# Shaping a minibinder's interface with PerR

A protein surface that mixes greasy and charged side chains poses a chemical problem: a binder must cover the former without stranding the latter away from water or a polar partner. This site on PerR, the peroxide-responsive transcriptional repressor of Paenibacillus, presented that problem to an 87-residue helical minibinder. All structures and outcomes here were computed, not measured in an assay.

Target sequence: MTVHLEQALAKLKTTGVRMTPQRHAILSFLLDSMTHPTADDIYKSLESKFPNMSVATVYNNLKVFIEAGLVRELTYGDSSSRFDADMTDHYHALCEVCGKITDFEYPPLHDVEQTAAHQTGFKVRGHRLEVYGVCADCTGITKH

Starting binder: SVFRDVLREVEEDMAFLEGARRQLRAGADPREILRQLRRYFGDNGPDLNDPALPDAEVARQLMAIVEANLRALEFMRRLFRRLIAAQ

This is the structural model for those sequences.
Amino acid sequence: MTVHLEQALAKLKTTGVRMTPQRHAILSFLLDSMTHPTADDIYKSLESKFPNMSVATVYNNLKVFIEAGLVRELTYGDSSSRFDADMTDHYHALCEVCGKITDFEYPPLHDVEQTAAHQTGFKVRGHRLEVYGVCADCTGITKH
Amino acid sequence: SVFRDVLREVEEDMAFLEGARRQLRAGADPREILRQLRRYFGDNGPDLNDPALPDAEVARQLMAIVEANLRALEFMRRLFRRLIAAQ
């Protein structure tokens, strides 16, 4: 939590966003969450601490986090949006020719972890993923 | 560090809210205090815009909001002081 919180705060600093008690509470809930909560889930967890906070306030703060690149909105066609702190879900692409490392975003591979746990009996606590190949610069663009 | 920057903002917000609490306790116009809080906090400011609410009720609800936020800021101040000390 401490490392993720420091990274999140550094990102917010670059956007000029001020850390209010409501923002801190929402972000901490998301960073500690093992699920993908809805805005209503977050509101219900925090309403006793902030009696005048509305679901709209929660959603407005989530939008601030989405614009800062800290939170991903997950939309399934027939359900409410769910929210995930995006700090841990970056993967790397490695160029085998020049050694360039490029970040890319992909949703967490929970199904892969669940499949591994089912097949092995492990209590799985995480995974790493990288892809490798040849970057666009090293592939070259042929012009005629 | 970014923790020190947050702690500074926390202490600034505490000072502002302590001033608002003093004004409420002194019987200052609660609608003016509401406007000050909304200017200071923007989208996270109090939403008590109903003109039908009596001024005494606005003052009471503002005090509850100010005190809840001061408690949360006191928690944040202790937390960030500990995080800084652990660096």
């Amino acid at each position: 939590m401490t490392v993720h919180l420091e990274q999140a705060l550094a990102k917010l600093k670059t956007t000029g966003v001020r850390m209010t008690p409501q923002r801190h509470a929402i972000l901490s809930f998301l960073l500690d969450s093992m699920t993908h909560p809805t805005a209503d889930d977050i509101y219900k967890s925090l309403e006793s601490k902030f009696p005048n906070m509305s679901v709209a306030t929660v959603y407005n703060n989530l939008k601030v986090f989405i614009e800062a690149g800290l939170v991903r909105e997950l939309t399934y066609g027939d359900s409410s949006s769910r929210f995930d702190a995006d700090m841990t879900d970056h993967y790397h692409a490695l160029c085998e020719v020049c050694g360039k490392i490029t970040d890319f975003e992909y949703p967490p591979l929970h199904d892969v972890e669940q499949t591994a746990a089912h097949q092995t009996g492990f209590k799985v606590r995480g995974h790493r993923l990288e892809v490798y190949g040849v970057c666009a610069d090293c592939t070259g663009i042929t012009k005629h | 560090s970014v923790f020190r920057d947050v702690l500074r903002e926390v202490e600034e917000d505490m000072a502002f809210l302590e001033g608002a609490r003093r004004q409420l306790r002194a019987g200052a116009d609660p609608r003016e205090i509401l406007r000050q809080l909304r200017r200071y906090f923007g989208d996270n400011g109090p939403d008590l815009n109903d003109p039908a609410l009596p001024d005494a009720e606005v003052a009471r609800q503002l005090m509850a909001i100010v005190e809840a936020n001061l408690r949360a800021l006191e928690f944040m101040r202790r937390l960030f002081r500990r995080l800084i000390a652990a660096q």

Each mutant was compared with its parent, the best design up to that point. Residues belong to the binder unless assigned to PerR or the target.

## 1. D13→P

D13, in helix 1, formed a salt bridge with target R18. With proline there, the complex was predicted to form far less readily. No reliable binding geometry emerged. Proline removes the charge, but it also lacks the backbone NH that a helix needs, so it probably distorted helix 1.

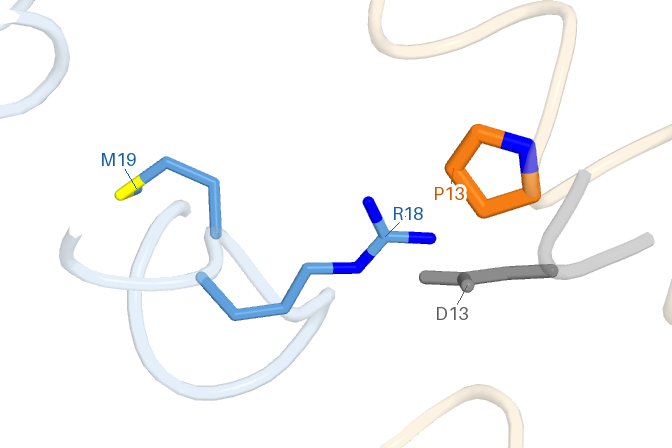
D13→P is shown with the old side chain gray, the new one orange, and target R18 and M19 blue. These views use one predicted model apiece and draw its polar contacts as dashes; only those that persist from model to model count as bonds in the text.

## 2. E9→L, F75→H, M76→V

E9 in helix 1 lay against target R18. In helix 3, F75 grazed target H24, and M76 covered target P21 and H24. The computed call was far worse. The mutant could not be placed with confidence, and the blame could not be divided among its swaps.

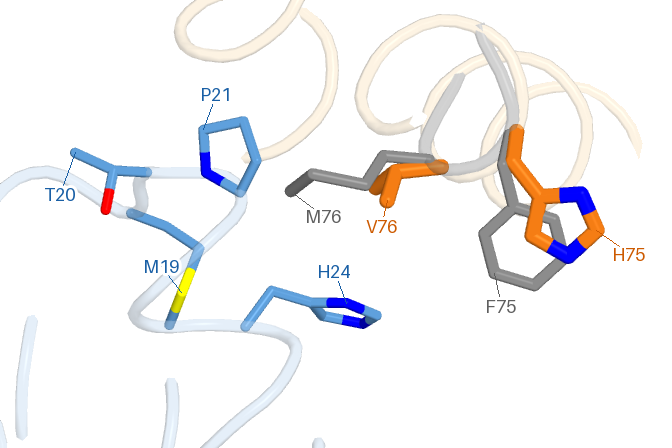
M76→V and F75→H are overlaid on the parent's pose beside target M19, T20, P21 and H24.

## 3. L79→F

L79, in helix 3, only brushed target H24. After the swap, the binder was expected to hold PerR more loosely than the parent did. The ring nevertheless settled against target L5 and H24, so the contacts did not explain the decline.

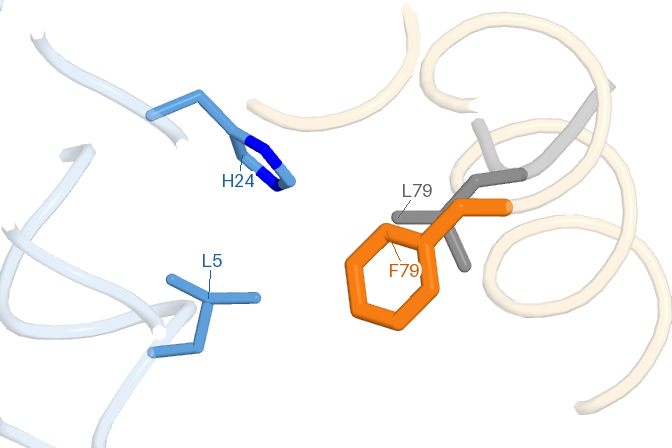
L79→F appears with target L5 and H24.

## 4. F80→K

F80, in helix 3, rested on target L9 and H24. The modelled outcome was a strongly destabilized complex. No dependable pose remained, probably because lysine replaced a broad ring with a charge that is costly to bury beside leucine.

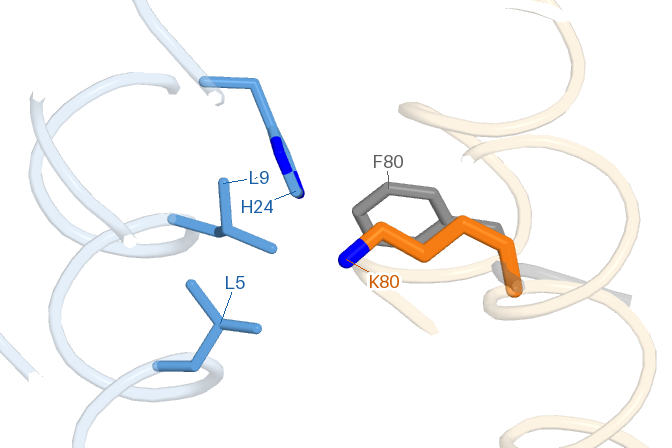
F80→K is drawn with target L5, L9 and H24.

## 5. A68→E, N69→S, F80→L

Along helix 3, A68 touched target P51, N69 hydrogen-bonded to target Q22, and F80 met target L9 and H24. Computationally, this mutant bound very unfavorably compared with the parent.

E68 reached target F50 and hydrogen-bonded to target N52, but S69 and L80 kept only glancing contacts. The salt bridge to target K13 passed from D5 to E9. The smaller side chains may have cost more than E68 supplied.

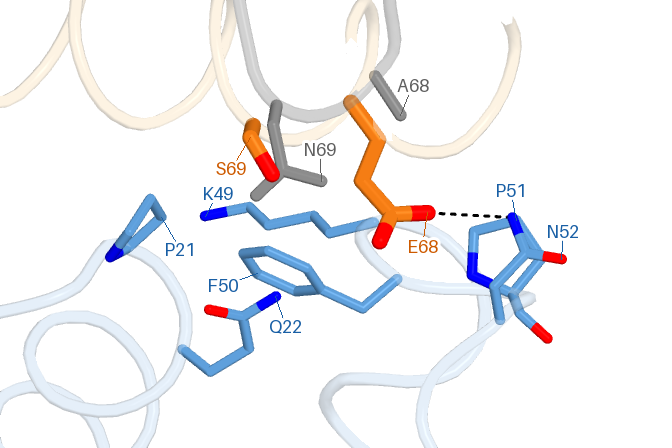
A68→E and N69→S appear with target P21, Q22, F50, P51 and N52.

## 6. N44→H

The loop residue N44 hydrogen-bonded to target N61. With histidine there, the complex was predicted to form about as readily, and the parent was kept. H44 made no lasting contact, suggesting that the original bond contributed little.

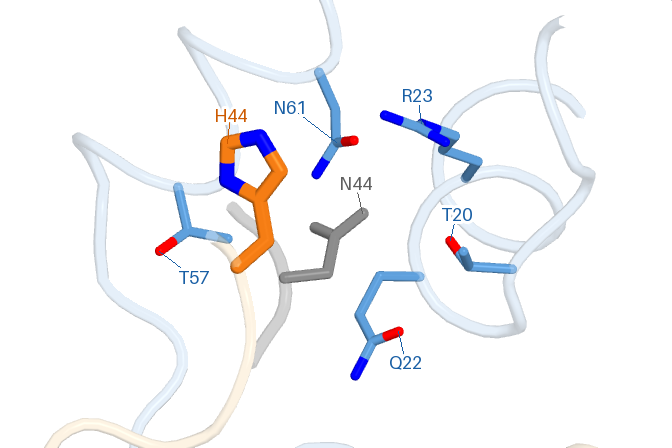
N44→H is shown with target T20, Q22, T57 and N61.

## 7. E9→F

E9, lying against target R18, was now changed alone. The predicted call was far worse. No convincing pose was found. Glutamate probably suited the positive surroundings of target R18 and K13 better than a hydrophobic side chain could.

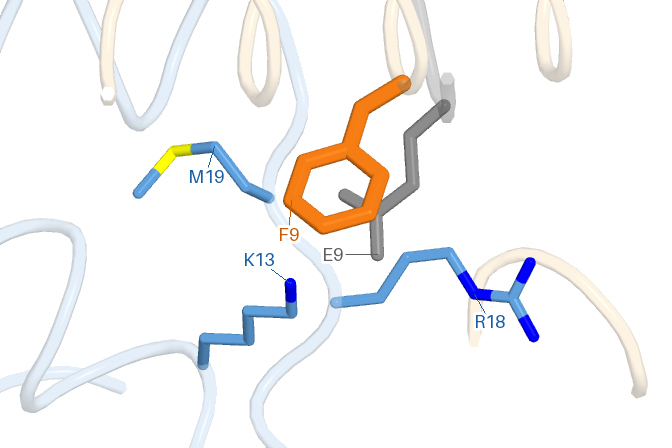
E9→F appears with target K13, R18 and M19.

## 8. A72→R

A72, in helix 3, sat against target P21 and F50. After the swap, the modelled binder held PerR far more loosely than the parent did. Its placement became uncertain, likely because a long, charged side chain could not fit where a methyl group had met nonpolar rings.

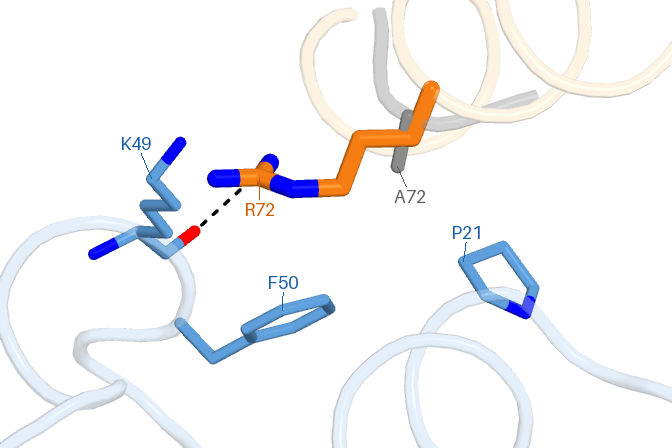
A72→R is drawn with target P21, K49 and F50.

## 9. V6→W

V6, in helix 1, touched target L9 and M19. The computed outcome was a less stable complex.

W6 kept those partners, reached target L12 and K13, and hydrogen-bonded to the backbone of target V17. Helix 3 also gained contacts, but V2 and F3 lost packing and E12 lost its salt bridge to target R18. The bulky ring may have nudged helix 1 out of position.

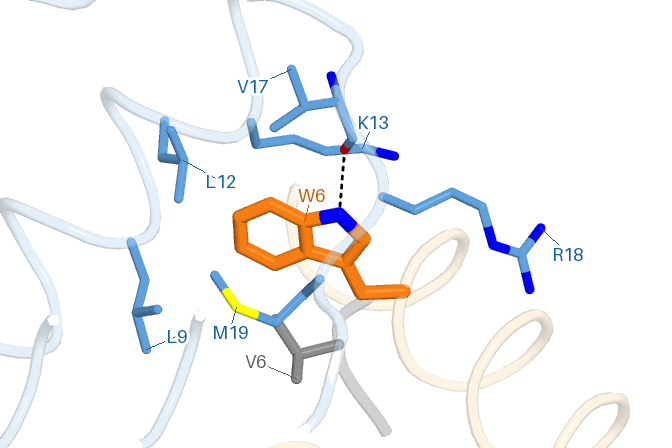
V6→W appears with target L9, L12, K13, V17 and M19.

## 10. L48→I

The loop residue L48 had no persistent contact with PerR. Computationally, the mutant bound favorably compared with the parent, and it became the new parent.

I48 merely grazed target N52, but N44 gained a hydrogen bond to target T20 and packing against target T20 and Q22. The benefit was plausibly indirect, arising from a change in loop shape.

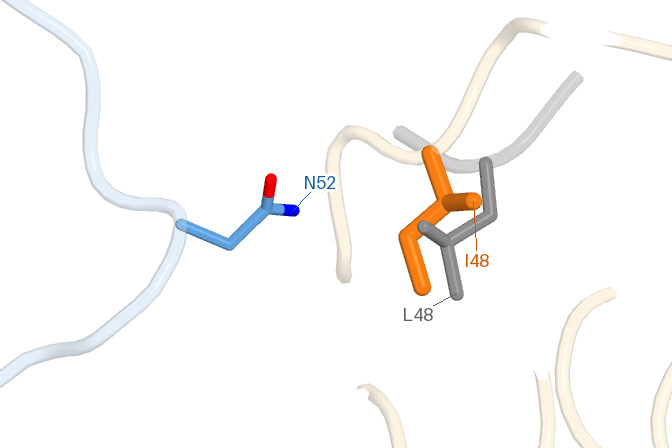
L48→I is shown with target N52.

## 11. L73→I, M76→Q, L83→F

In helix 3, L73 touched target P21, M76 covered target P21 and H24, and L83 brushed target L5. With these swaps, the complex was predicted to form less readily.

I73 still met target P21, Q76 touched target H24 and hydrogen-bonded to the target's M19 backbone, and F83 lay against target T2 and L5. However, I65 left target P51 and F80 left target H24, losses that perhaps outweighed the gains.

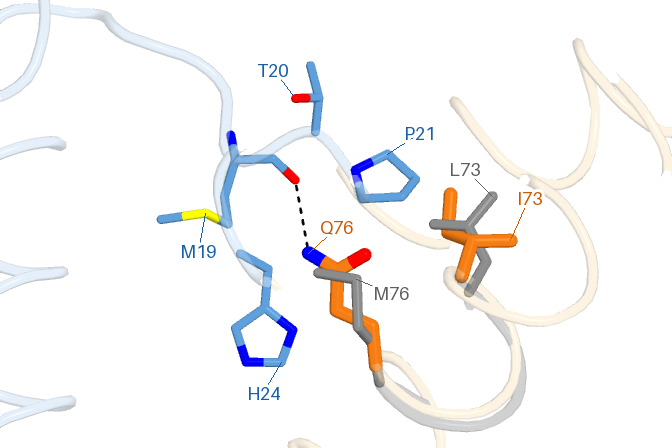
M76→Q and L73→I appear with target M19, T20, P21 and H24.

## 12. N44→L, N69→Y, L83→F

N44 hydrogen-bonded to target T20 and N61, N69 bonded to target Q22, and L83 skimmed target L5. The modelled call was far worse.

L44 lost those bonds and only brushed target N52. Y69 kept its bond while pressing on target P21 and F50, and F83 met target L5, but V6, I65 and M76 all lost packing. Lost loop anchoring and crowding by tyrosine were both plausible causes.

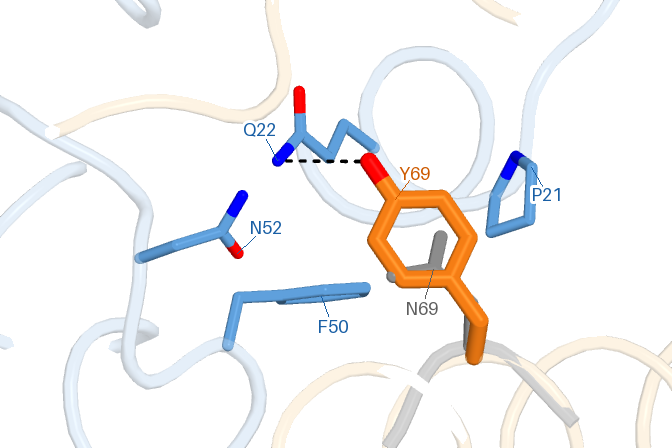
N69→Y is drawn with target P21, Q22, F50 and N52.

## 13. I48→Q

I48 lightly touched target N52. After the swap, the binder was expected to hold PerR about as tightly as the parent did, so isoleucine stayed. Q48 had no stable contact, while N44 gained a backbone hydrogen bond with target N52. The earlier benefit here may therefore have come mainly from removing leucine.

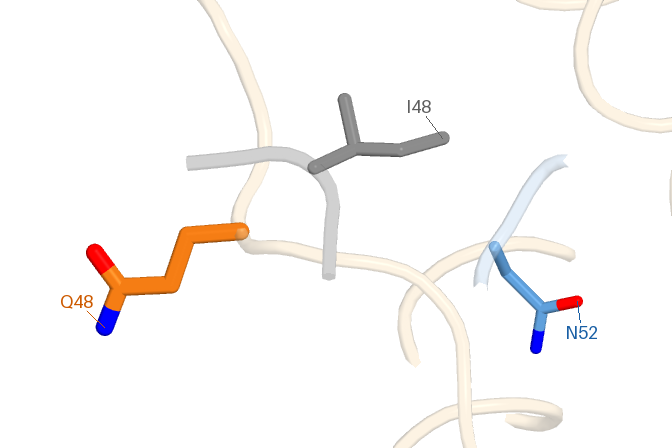
I48→Q appears with target N52.

## 14. F80→Y

F80 still rested on target L9 and H24. The predicted outcome was a more stable complex, and the swap was carried forward.

Y80 kept that packing, reached target L5 and hydrogen-bonded to target H24, although N44 and N69 lost contacts with target Q22. Unlike lysine or leucine, tyrosine preserved the aromatic ring, and its hydroxyl probably helped by giving the histidine a polar partner.

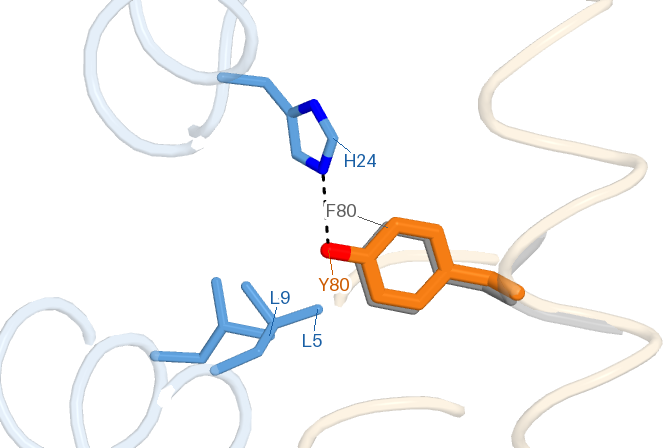
F80→Y is shown with target L5, L9 and H24.

## 15. Y40→W, I65→S, F75→E

Y40 in helix 2 grazed target R18. In helix 3, I65 leaned on target N52, and F75 had no regular partner. Computationally, this mutant bound favorably compared with the parent, and all three swaps were kept.

E75 formed a salt bridge with target K49, while W40 and S65 made only faint contacts. In the loop, D47 engaged target N52 and S54, and I48 settled against target N52. Charge pairing and extra room for the loop may both have helped, but no swap was tested alone.

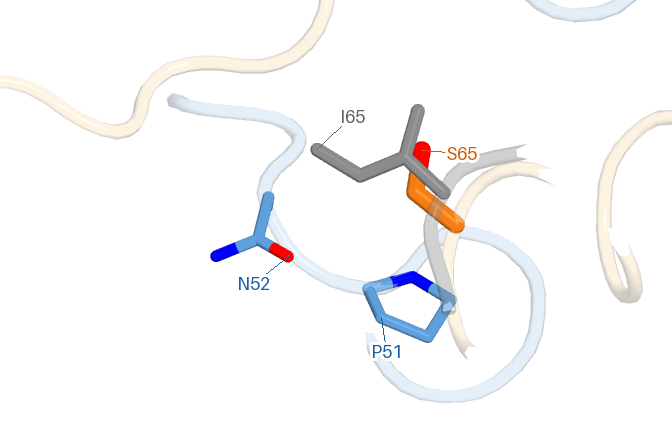
I65→S appears with target P51 and N52.

## 16. D5→W, D13→W, D47→S

In helix 1, D5 and D13 formed salt bridges with target K13 and R18, respectively. D47 hydrogen-bonded to target N52 and S54. With these swaps, the complex was predicted to form about as readily, and the parent stayed.

W5 covered target K13 and M19, while W13 lay on target R18 and T20 and bonded to the target's M19 backbone. S47 preserved the loop's hydrogen bonds. New packing may have offset the lost salt bridges, which suggested that D13→P had mainly harmed the helix.

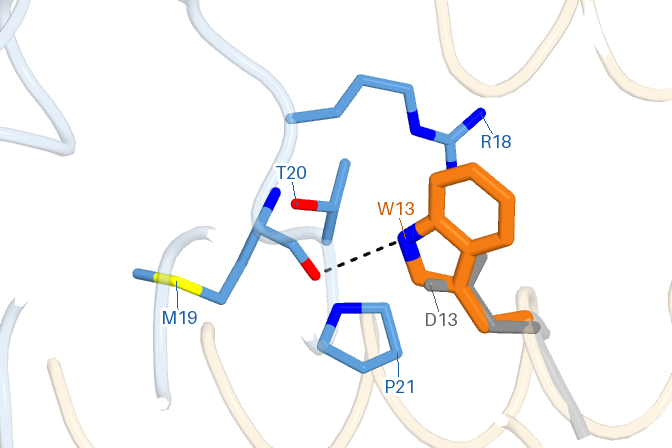
D13→W is drawn with target R18, M19, T20 and P21.

## 17. E9→I, E12→W, M76→R

E9 touched target R18 and hydrogen-bonded to the target's M19 backbone, E12 formed a salt bridge with target R18, and M76 covered target P21 and H24. The computed call was far worse. No trustworthy pose emerged. Removing acids near an arginine, putting charge into a packed site, or both could have been responsible.

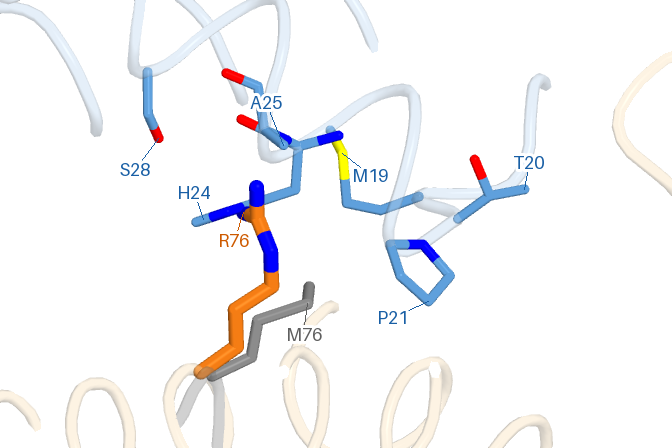
M76→R is overlaid on the parent's pose with target M19, P21, H24, A25 and S28.

## 18. D47→T

D47 bonded backbone to backbone with target N52 and also hydrogen-bonded to target S54. After the swap, the modelled binder held PerR about as tightly as the parent, which was retained.

T47 engaged target N52 but not S54. G45 and N49 gained hydrogen bonds while D43, N44 and I48 lost contacts, so the loop apparently found a comparable arrangement.

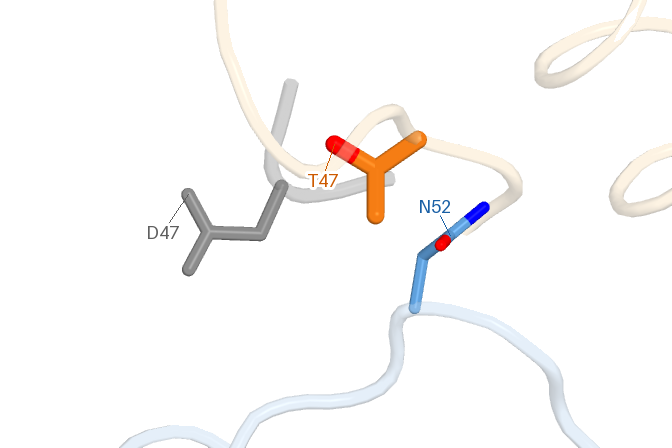
D47→T appears beside target N52, with the parent overlaid on the mutant's pose.

## What PerR wants from a binder

The best design was mutant 15, carrying Y40→W, L48→I, I65→S, F75→E and F80→Y. Its predicted binding was far better than that of the starting design.

Final binder: SVFRDVLREVEEDMAFLEGARRQLRAGADPREILRQLRRWFGDNGPDINDPALPDAEVARQLMASVEANLRALEEMRRLYRRLIAAQ

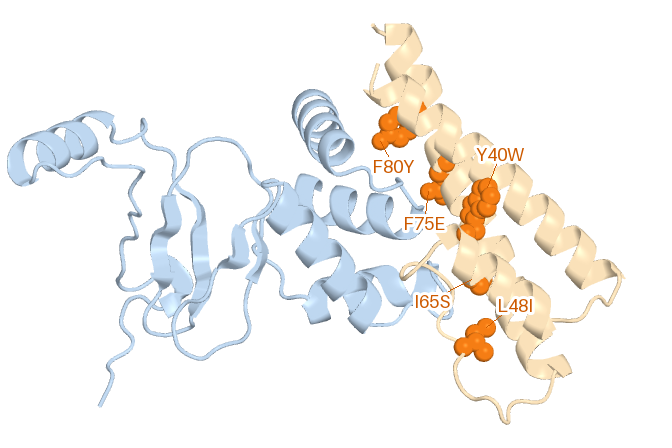
The final complex shows PerR in pale blue and the binder in pale orange, with side chains that differ from the start as orange spheres.

The predictions favored a nonpolar face, with V2, F3 and a compact V6 around target L9, and a small A72 with L73 and M76 along target F50, P21 and H24. Position 80 did best with an aromatic ring that could also hydrogen-bond to target H24.

Around that face, the favored design placed acids near target K13, R18 and K49, with the clearest support for E9. N69 bonded to target Q22, while the polar loop residues D43, N44 and D47 engaged target T20, N52, S54, T57, N60 and N61. That loop tolerated several swaps.

The predictions argued against proline in helix 1, hydrophobic residues at position 9, positive charge at 72 or 80, and larger rings at 6 or 79. Replacing M76 also looked risky, though it was never tested alone. Added contacts did not guarantee better predicted binding, especially when existing ones were lost.